Engineer: The target is a DUF5716 family protein from Clostridiaceae, possibly just one domain of it: MDGLIIGLDLCDAYTRICCHDREKSWSIPTVICKKKDEEAWYIGEEAYAYTLVGEGIIVDKLIKMVRKDGTATLGGTKYEGLDLLKLFLKKIIKLPMEEFFCEEIKELVITMQKVDTKLMDALMHCADSLGIEREKVHIISHTESFVYYVLSQKKGSLGQSGGRI

The starting minibinder has 73 residues: HEEEEEGLSEEERRERQERLRRNLFSYLERIEEENLPDPAIRARGRINEYFKAGLLSKEDYEIARGRIDDFLN

Predicted starting complex, target first:
Amino acid sequence: MDGLIIGLDLCDAYTRICCHDREKSWSIPTVICKKKDEEAWYIGEEAYAYTLVGEGIIVDKLIKMVRKDGTATLGGTKYEGLDLLKLFLKKIIKLPMEEFFCEEIKELVITMQKVDTKLMDALMHCADSLGIEREKVHIISHTESFVYYVLSQKKGSLGQSGGRI
Amino acid sequence: HEEEEEGLSEEERRERQERLRRNLFSYLERIEEENLPDPAIRARGRINEYFKAGLLSKEDYEIARGRIDDFLN
Repeated sequence: MDGLIIGLDLCDAYTRICCHDREKSWSIPTVICKKKDEEAWYIGEEAYAYTLVGEGIIVDKLIKMVRKDGTATLGGTKYEGLDLLKLFLKKIIKLPMEEFFCEEIKELVITMQKVDTKLMDALMHCADSLGIEREKVHIISHTESFVYYVLSQKKGSLGQSGGRI
Repeated sequence: HEEEEEGLSEEERRERQERLRRNLFSYLERIEEENLPDPAIRARGRINEYFKAGLLSKEDYEIARGRIDDFLN
């Protein structure tokens, strides 16, 4: 099975996406824009470009919007933060897919500063909307990522003492 | 620092290029079957970059571009 192994570091300022078995990564502003007068969506630098020339309406702080059950009205349609986050993730995941001509995902690891139950549920809904099976998705806080990394490096014997934890 | 002359061996490089080739032609087949012009336009640009970087043979490049150009015509 030759699917992609994708890492996503999700943050309201920038989202970094990488493909684990390739040395390629992208850093994309966590913003989305609906193009004026049509049902077309853009993310990252393209979103800023359309907004700058008055051809689109940008929405930022998508994670915060999900946590606060926020909405945005774009072109007369009301969108929930979850709707916009789904669209953002759908677009950003296409970067490695188009780069490597591969649309199958073997594993998706999402990391972020802080994960609560609401955000966990929202991210699992996003993964479902992308057609990714639940067992292929891992959502980990930055603190858990550090612990997981340390434990995975110490197969067989556990080192001592932690520094200033 | 020159630590490993092999980030990739010649055999590994060939295997990655063959995987790229298989994935590319499978991807183009999907574009054609599902009638996806915007992905085709973006794939055209990516194929040009891979050929320029020496990651696609001239033969594969010409076949892939011919299929994309026919699809978009």

How does it sit?

Analyst: Every structure and binding effect here is a computed prediction, not a measurement. Two binder helices meet the end of a target helix and the following loop. The binder's Leu20, Asn23, Leu24, Tyr27, Arg46 and Tyr50 surround target Phe101. Its Arg30, Arg42 and Arg46 form salt bridges with target Glu103, Glu98 and Glu99, respectively.

Engineer: Binder Leu24 rests against target Phe101. Does the Leu24Glu variant bind less well than the starting design?

Analyst: Yes, far less well, by prediction. No reliable pose emerges, probably because burying a carboxylate against a phenyl ring is costly.

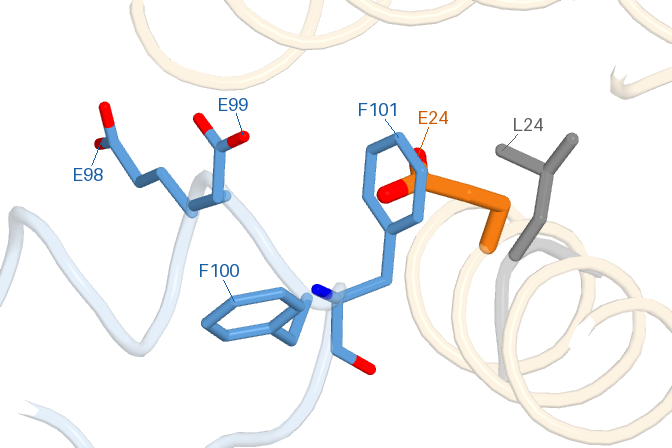
Leu24Glu overlaid on the earlier pose near target Glu98 to Phe101, with the old side chain gray, the new one orange and target residues blue. In every panel, a dashed line is a polar contact in that particular model; only those that persist from model to model count as bonds in the text.

Engineer: Binder Arg22 grazes target Asp2, Tyr27 contacts target Phe101 and Glu103, and Arg46 lies against target Glu99 and Phe101. Do Arg22Asn, Tyr27Met and Arg46Asn together reduce affinity?

Analyst: Yes, predicted affinity falls sharply, and the binder's placement becomes uncertain. Losing an aromatic ring and a salt bridge could both matter, but their effects aren't separable.

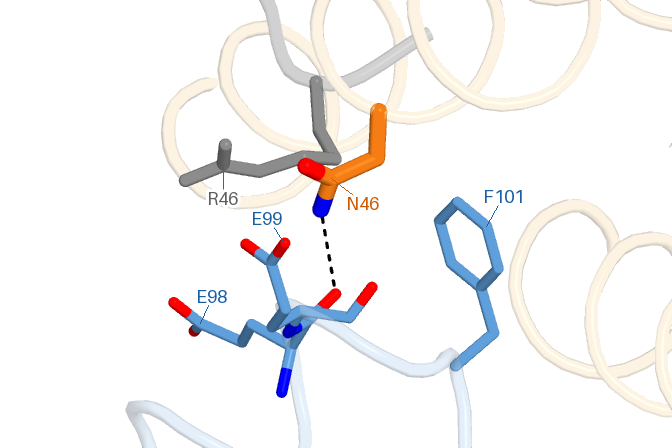
Arg46Asn with target Glu98, Glu99 and Phe101.

Engineer: Binder Arg16 brushes target Asp21, while Leu20 and Leu24 touch target Phe101. Does binding get worse or better with Arg16Glu, Leu20Tyr and Leu24Met?

Analyst: Much worse, most likely, with no dependable pose. Reshaping both leucines may spoil the fit around the ring, and Glu16 might repel the aspartate.

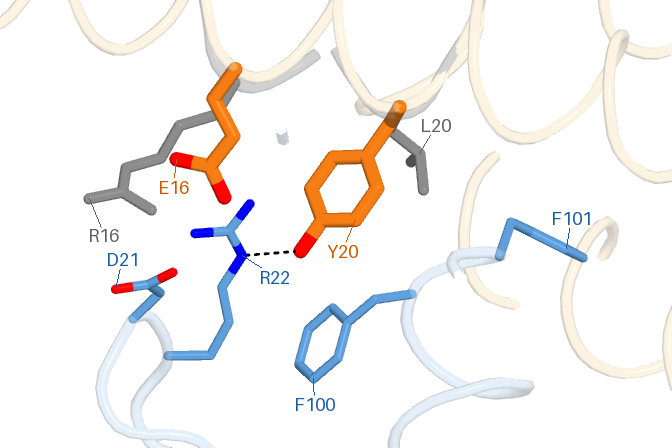
Leu20Tyr and Arg16Glu with target Asp21, Arg22, Phe100 and Phe101.

Engineer: Binder Arg19 sits close to the target's Arg22. Before I order Arg19Glu, does it hurt binding?

Analyst: No, it's predicted to help. The pose shifts, and Glu19 forms a salt bridge with that arginine and touches target Met1. Turning repulsion into attraction is the likely benefit. This becomes the working design.

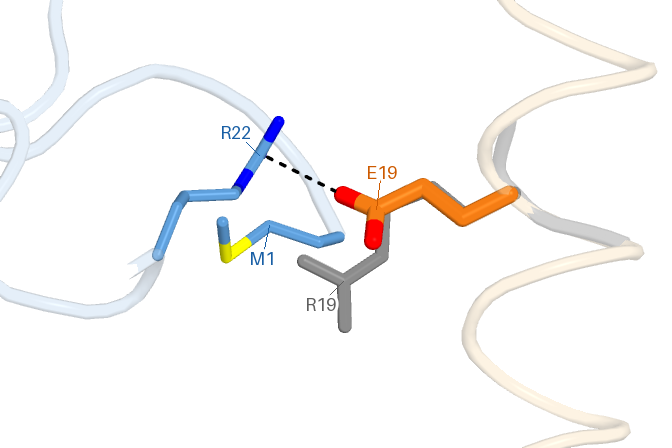
Arg19Glu with target Met1 and Arg22.

Engineer: The binder's own Arg22 now just reaches target Met1. Is Arg22Tyr a good or bad idea?

Analyst: Bad, since modelled binding drops. The tyrosine settles against Met1 and the pose moves, but that added contact doesn't explain the decline.

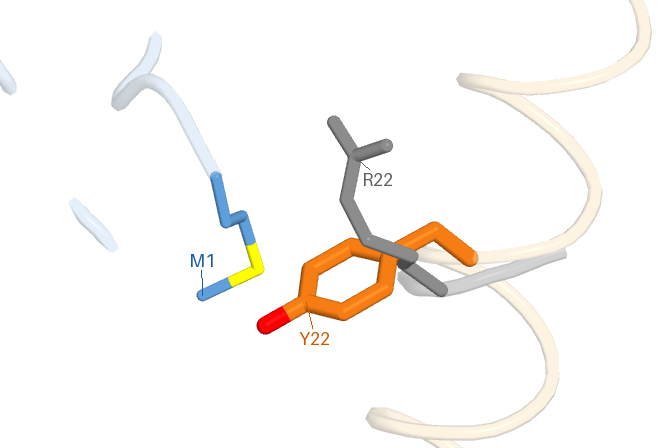
Arg22Tyr with target Met1.

Engineer: Binder Leu24, Arg46 and Tyr50 all touch target Phe101. Arg46 also pairs with target Glu99, and Tyr50 hydrogen-bonds to that glutamate's backbone. With Leu24Arg, Arg46Tyr and Tyr50Phe, should we expect improvement?

Analyst: No, expect a steep decline, without a trustworthy pose. The variant puts charge into a hydrophobic contact and removes the groups behind both bonds to Glu99. Any of those could contribute.

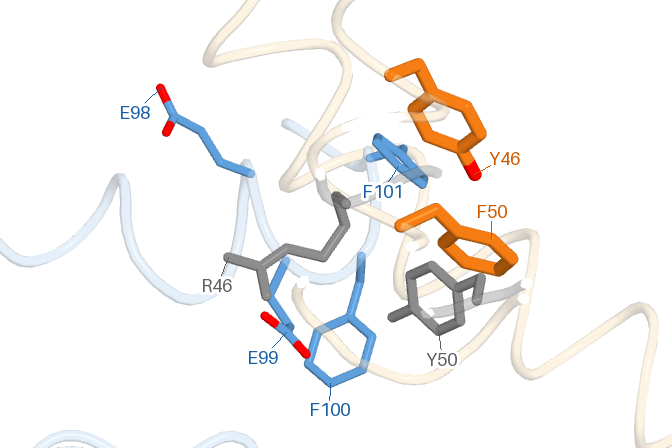
Arg46Tyr and Tyr50Phe overlaid on the earlier pose near target Glu98 to Phe101.

Engineer: Binder Tyr27 lies against target Phe101 and Glu103. Does Tyr27Trp bind less well than the working design?

Analyst: No, it's computed to bind better. Tryptophan keeps both contacts and adds target Met97, Glu98 and Cys102, so its broader ring seems to cover the helix end and loop more fully. It joins Glu19 in the working design.

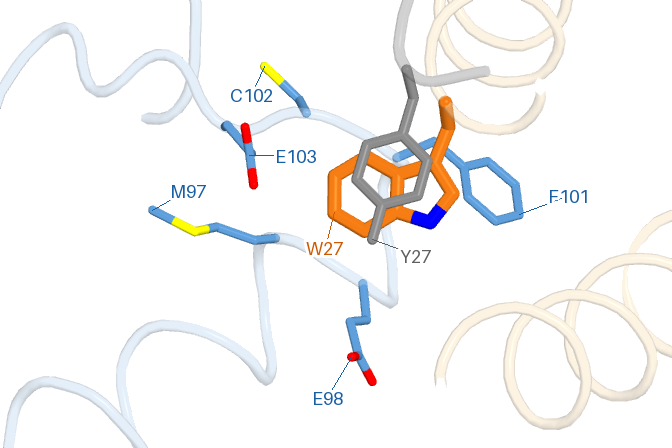
Tyr27Trp with target Met97, Glu98, Phe101, Cys102 and Glu103.

Engineer: Binder Arg22 skims target Met1, and Ala43 and Ile47 skim target Phe101. Do Arg22Tyr, Ala43Ser and Ile47Leu reduce affinity?

Analyst: Yes, predicted affinity decreases greatly. Tyr22 and Ser43 keep those faint contacts, while Leu47 has no consistent one. Arg22Tyr was unfavorable alone earlier, but these small contact changes leave the size of this loss unexplained.

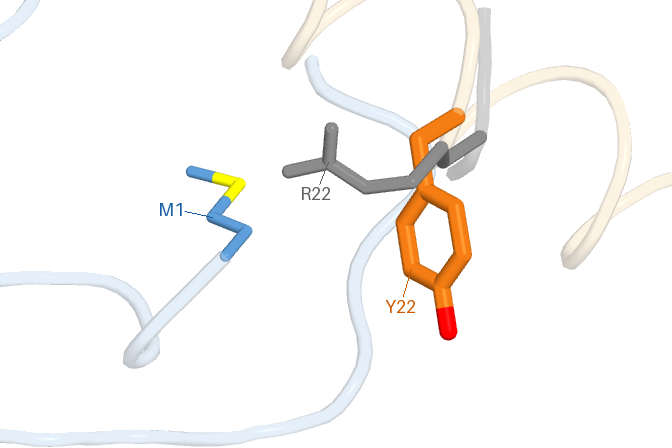
Arg22Tyr with target Met1.

Engineer: Binder Glu3, in the N-terminal loop, has no lasting target contact. Is binding worse or better with Glu3Pro?

Analyst: Most likely neither. Proline also stays clear of the target, and this loop presumably tolerates its rigidity. We keep Glu3.

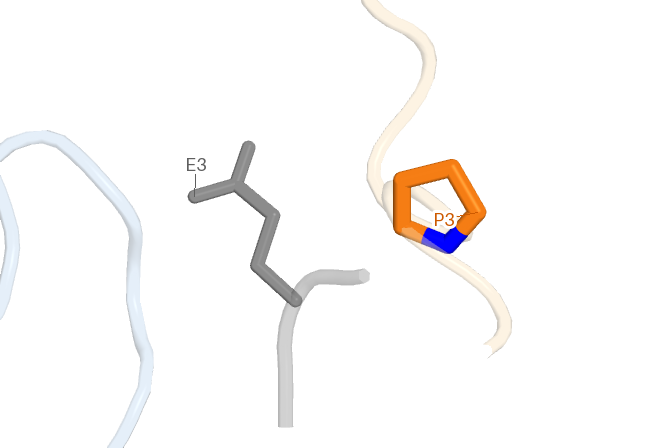
Glu3Pro, with no target residue close enough to draw.

Engineer: Its neighbor Glu2 is also off the interface. Would ordering Glu2Ser cost us binding?

Analyst: No, it's essentially neutral in the prediction. Serine makes no stable contact either, so that charge seems dispensable. The working design is unchanged.

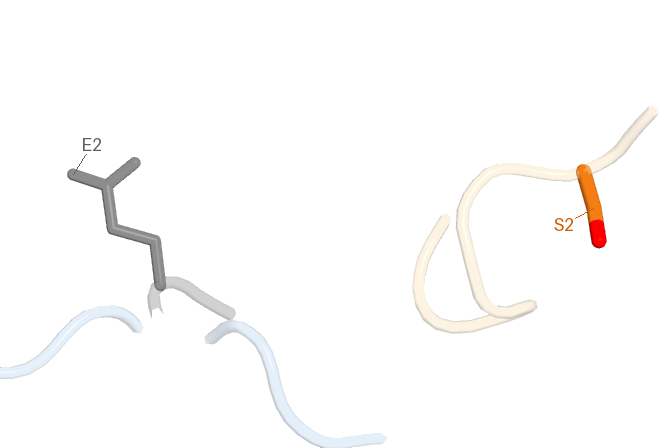
Glu2Ser, with no target residue close enough to draw.

Engineer: Binder Tyr50 touches target Phe101 and hydrogen-bonds to the backbone of target Glu99. Tyr50Phe alone: good idea or bad?

Analyst: Bad, with a large predicted drop. The ring contacts target Phe100 and Phe101, but the hydrogen bond goes with the hydroxyl. Elsewhere, binder Arg22 gains a salt bridge to target Asp2, and binder Arg30 leaves target Glu103. The missing backbone bond is the likeliest cause.

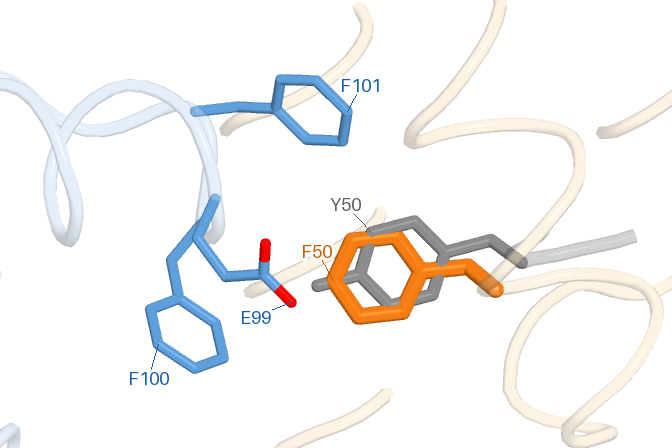
Tyr50Phe with target Glu99, Phe100 and Phe101.

Engineer: Back to binder Leu24, against target Phe101. Should we expect Leu24Trp to improve things?

Analyst: No, expect a severe decline, and no convincing pose. Tryptophan is hydrophobic but probably too bulky here. Together with the glutamate result, that suggests both size and polarity matter.

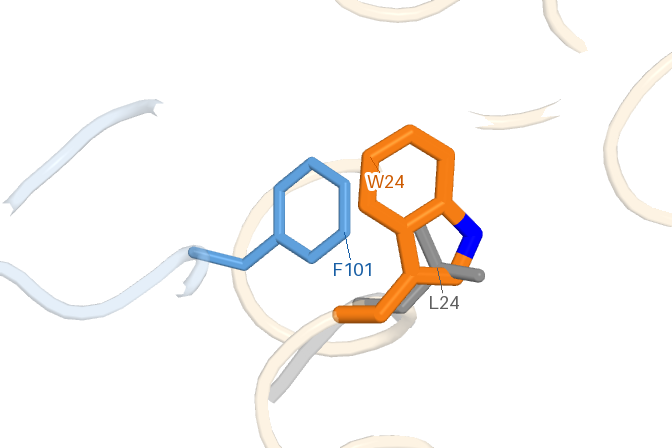
Leu24Trp overlaid on the earlier pose near target Phe101.

Engineer: Binder Glu2 and Glu3 are away from the target, while Tyr50 holds target Phe101 and the Glu99 backbone. Does a variant with Glu2Lys, Glu3Arg and Tyr50Leu bind less well?

Analyst: Yes, the model has it binding far less well. The loop residues remain out of contact, and Leu50 touches Phe101 without the hydrogen bond. Binder Leu20 gains target Phe100 and Arg46 bonds to the Glu99 backbone, while Arg30 loses target Glu103. Position 50 is the main suspect, given Tyr50Phe, though it isn't isolated here.

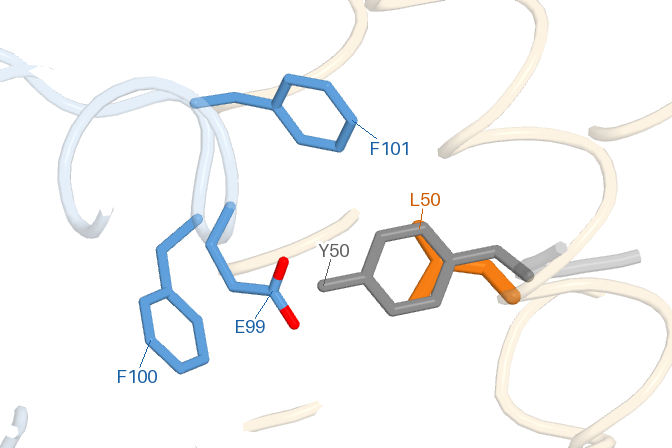
Tyr50Leu with target Glu99, Phe100 and Phe101.

Engineer: Binder Arg46 salt-bridges target Glu99, leans on Phe101 and hydrogen-bonds to the Glu98 backbone. Does Arg46Gly reduce affinity?

Analyst: Yes, computed affinity plunges, and no pose is reliable. Glycine offers neither charge nor a side chain to pack, and may also loosen the helix.

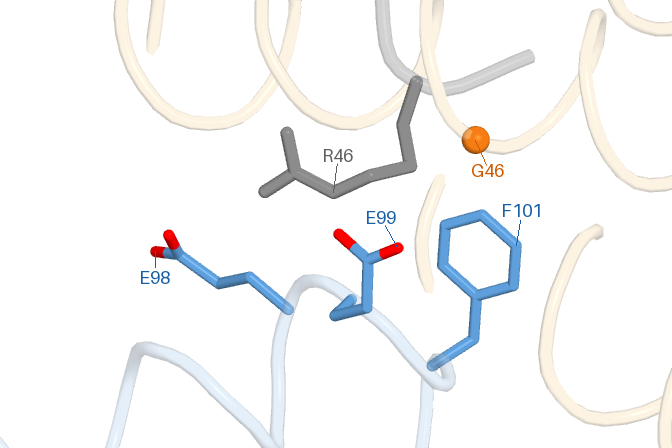
Arg46Gly with target Glu98, Glu99 and Phe101.

Engineer: Binder Trp27 spans target Met97, Glu98 and Phe101 through Glu103. Worse or better with Trp27Lys?

Analyst: Far worse, most likely, with the docking left uncertain. A positive charge might seem to suit those glutamates, but a thin, flexible chain apparently can't replace the broad ring.

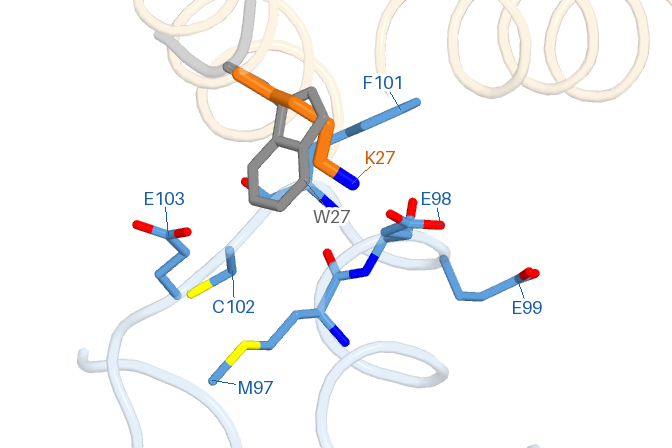
Trp27Lys overlaid on the earlier pose near target Met97 to Glu99 and Phe101 to Glu103.

Engineer: Binder Arg46 and Tyr50 both grip target Glu99 and Phe101, while Ile63, on the third helix, makes no regular target contact. Before I order Arg46Lys, Tyr50His and Ile63Glu together, do they hurt?

Analyst: No, they're predicted to help. Lys46 keeps the salt bridge and packing, though not the bond to the target's Glu98 backbone. His50 keeps the Glu99 backbone bond and touches target Phe100 as well as Phe101. Glu63 stays off the interface. Binder Arg30 loses target Glu103, and binder Glu49 comes near the like-charged Glu99.

Retaining a positive charge and a hydrogen-bond donor plausibly makes the swaps tolerable, but no single mutation can take credit for the gain. All three enter the working design.

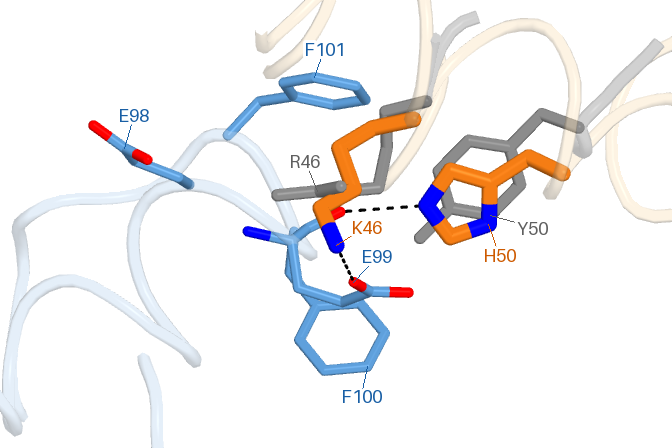
Arg46Lys and Tyr50His with target Glu98 to Phe101.

Engineer: Binder Glu5 has no persistent target contact, Glu19 pairs with target Arg22 beside target Asp2, and Lys46 holds target Glu99 and Phe101. Are Glu5Arg, Glu19Gln and Lys46Tyr a good idea?

Analyst: No, predicted binding drops heavily, and the pose can't be trusted. Two salt bridges lose their charged binder partner at once, a plausible cause, although we can't apportion the damage.

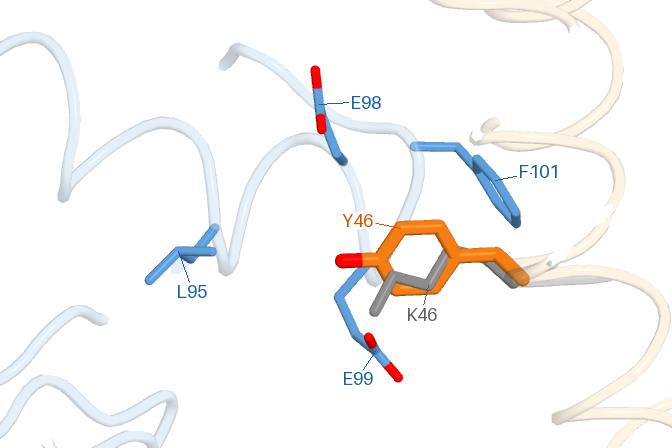
Lys46Tyr overlaid on the earlier pose near target Leu95, Glu98, Glu99 and Phe101.

Engineer: Which design comes out best?

Analyst: The one carrying Arg19Glu, Tyr27Trp, Arg46Lys, Tyr50His and Ile63Glu. It's predicted to bind far better than the start, with a confidently modelled interface: HEEEEEGLSEEERRERQEELRRNLFSWLERIEEENLPDPAIRARGKINEHFKAGLLSKEDYEEARGRIDDFLN

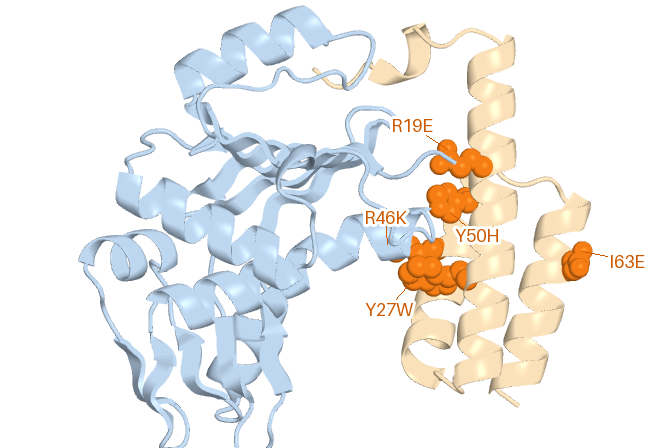
The whole final complex, with the target pale blue, the binder pale orange and side chains that differ from the start as orange spheres.

Engineer: So what does this target want from a binder?

Analyst: The predictions favor a snug enclosure for target Phe101, with binder Leu20, Asn23 and Leu24 beside a broad tryptophan at 27. They favor a long, positive side chain at binder 46, lysine or arginine, for target Glu99, and a ring at 50 that donates a hydrogen bond to that residue's backbone, as histidine and tyrosine do. Glutamate at binder 19 suits target Arg22. Binder Arg42 also pairs with target Glu98, though no variant tests it.

They argue against charge or great bulk at binder 24, lysine at 27, tyrosine at 22, uncharged residues at 46 and purely hydrophobic ones at 50. Binder positions 2 and 3 appear to have little role at the interface.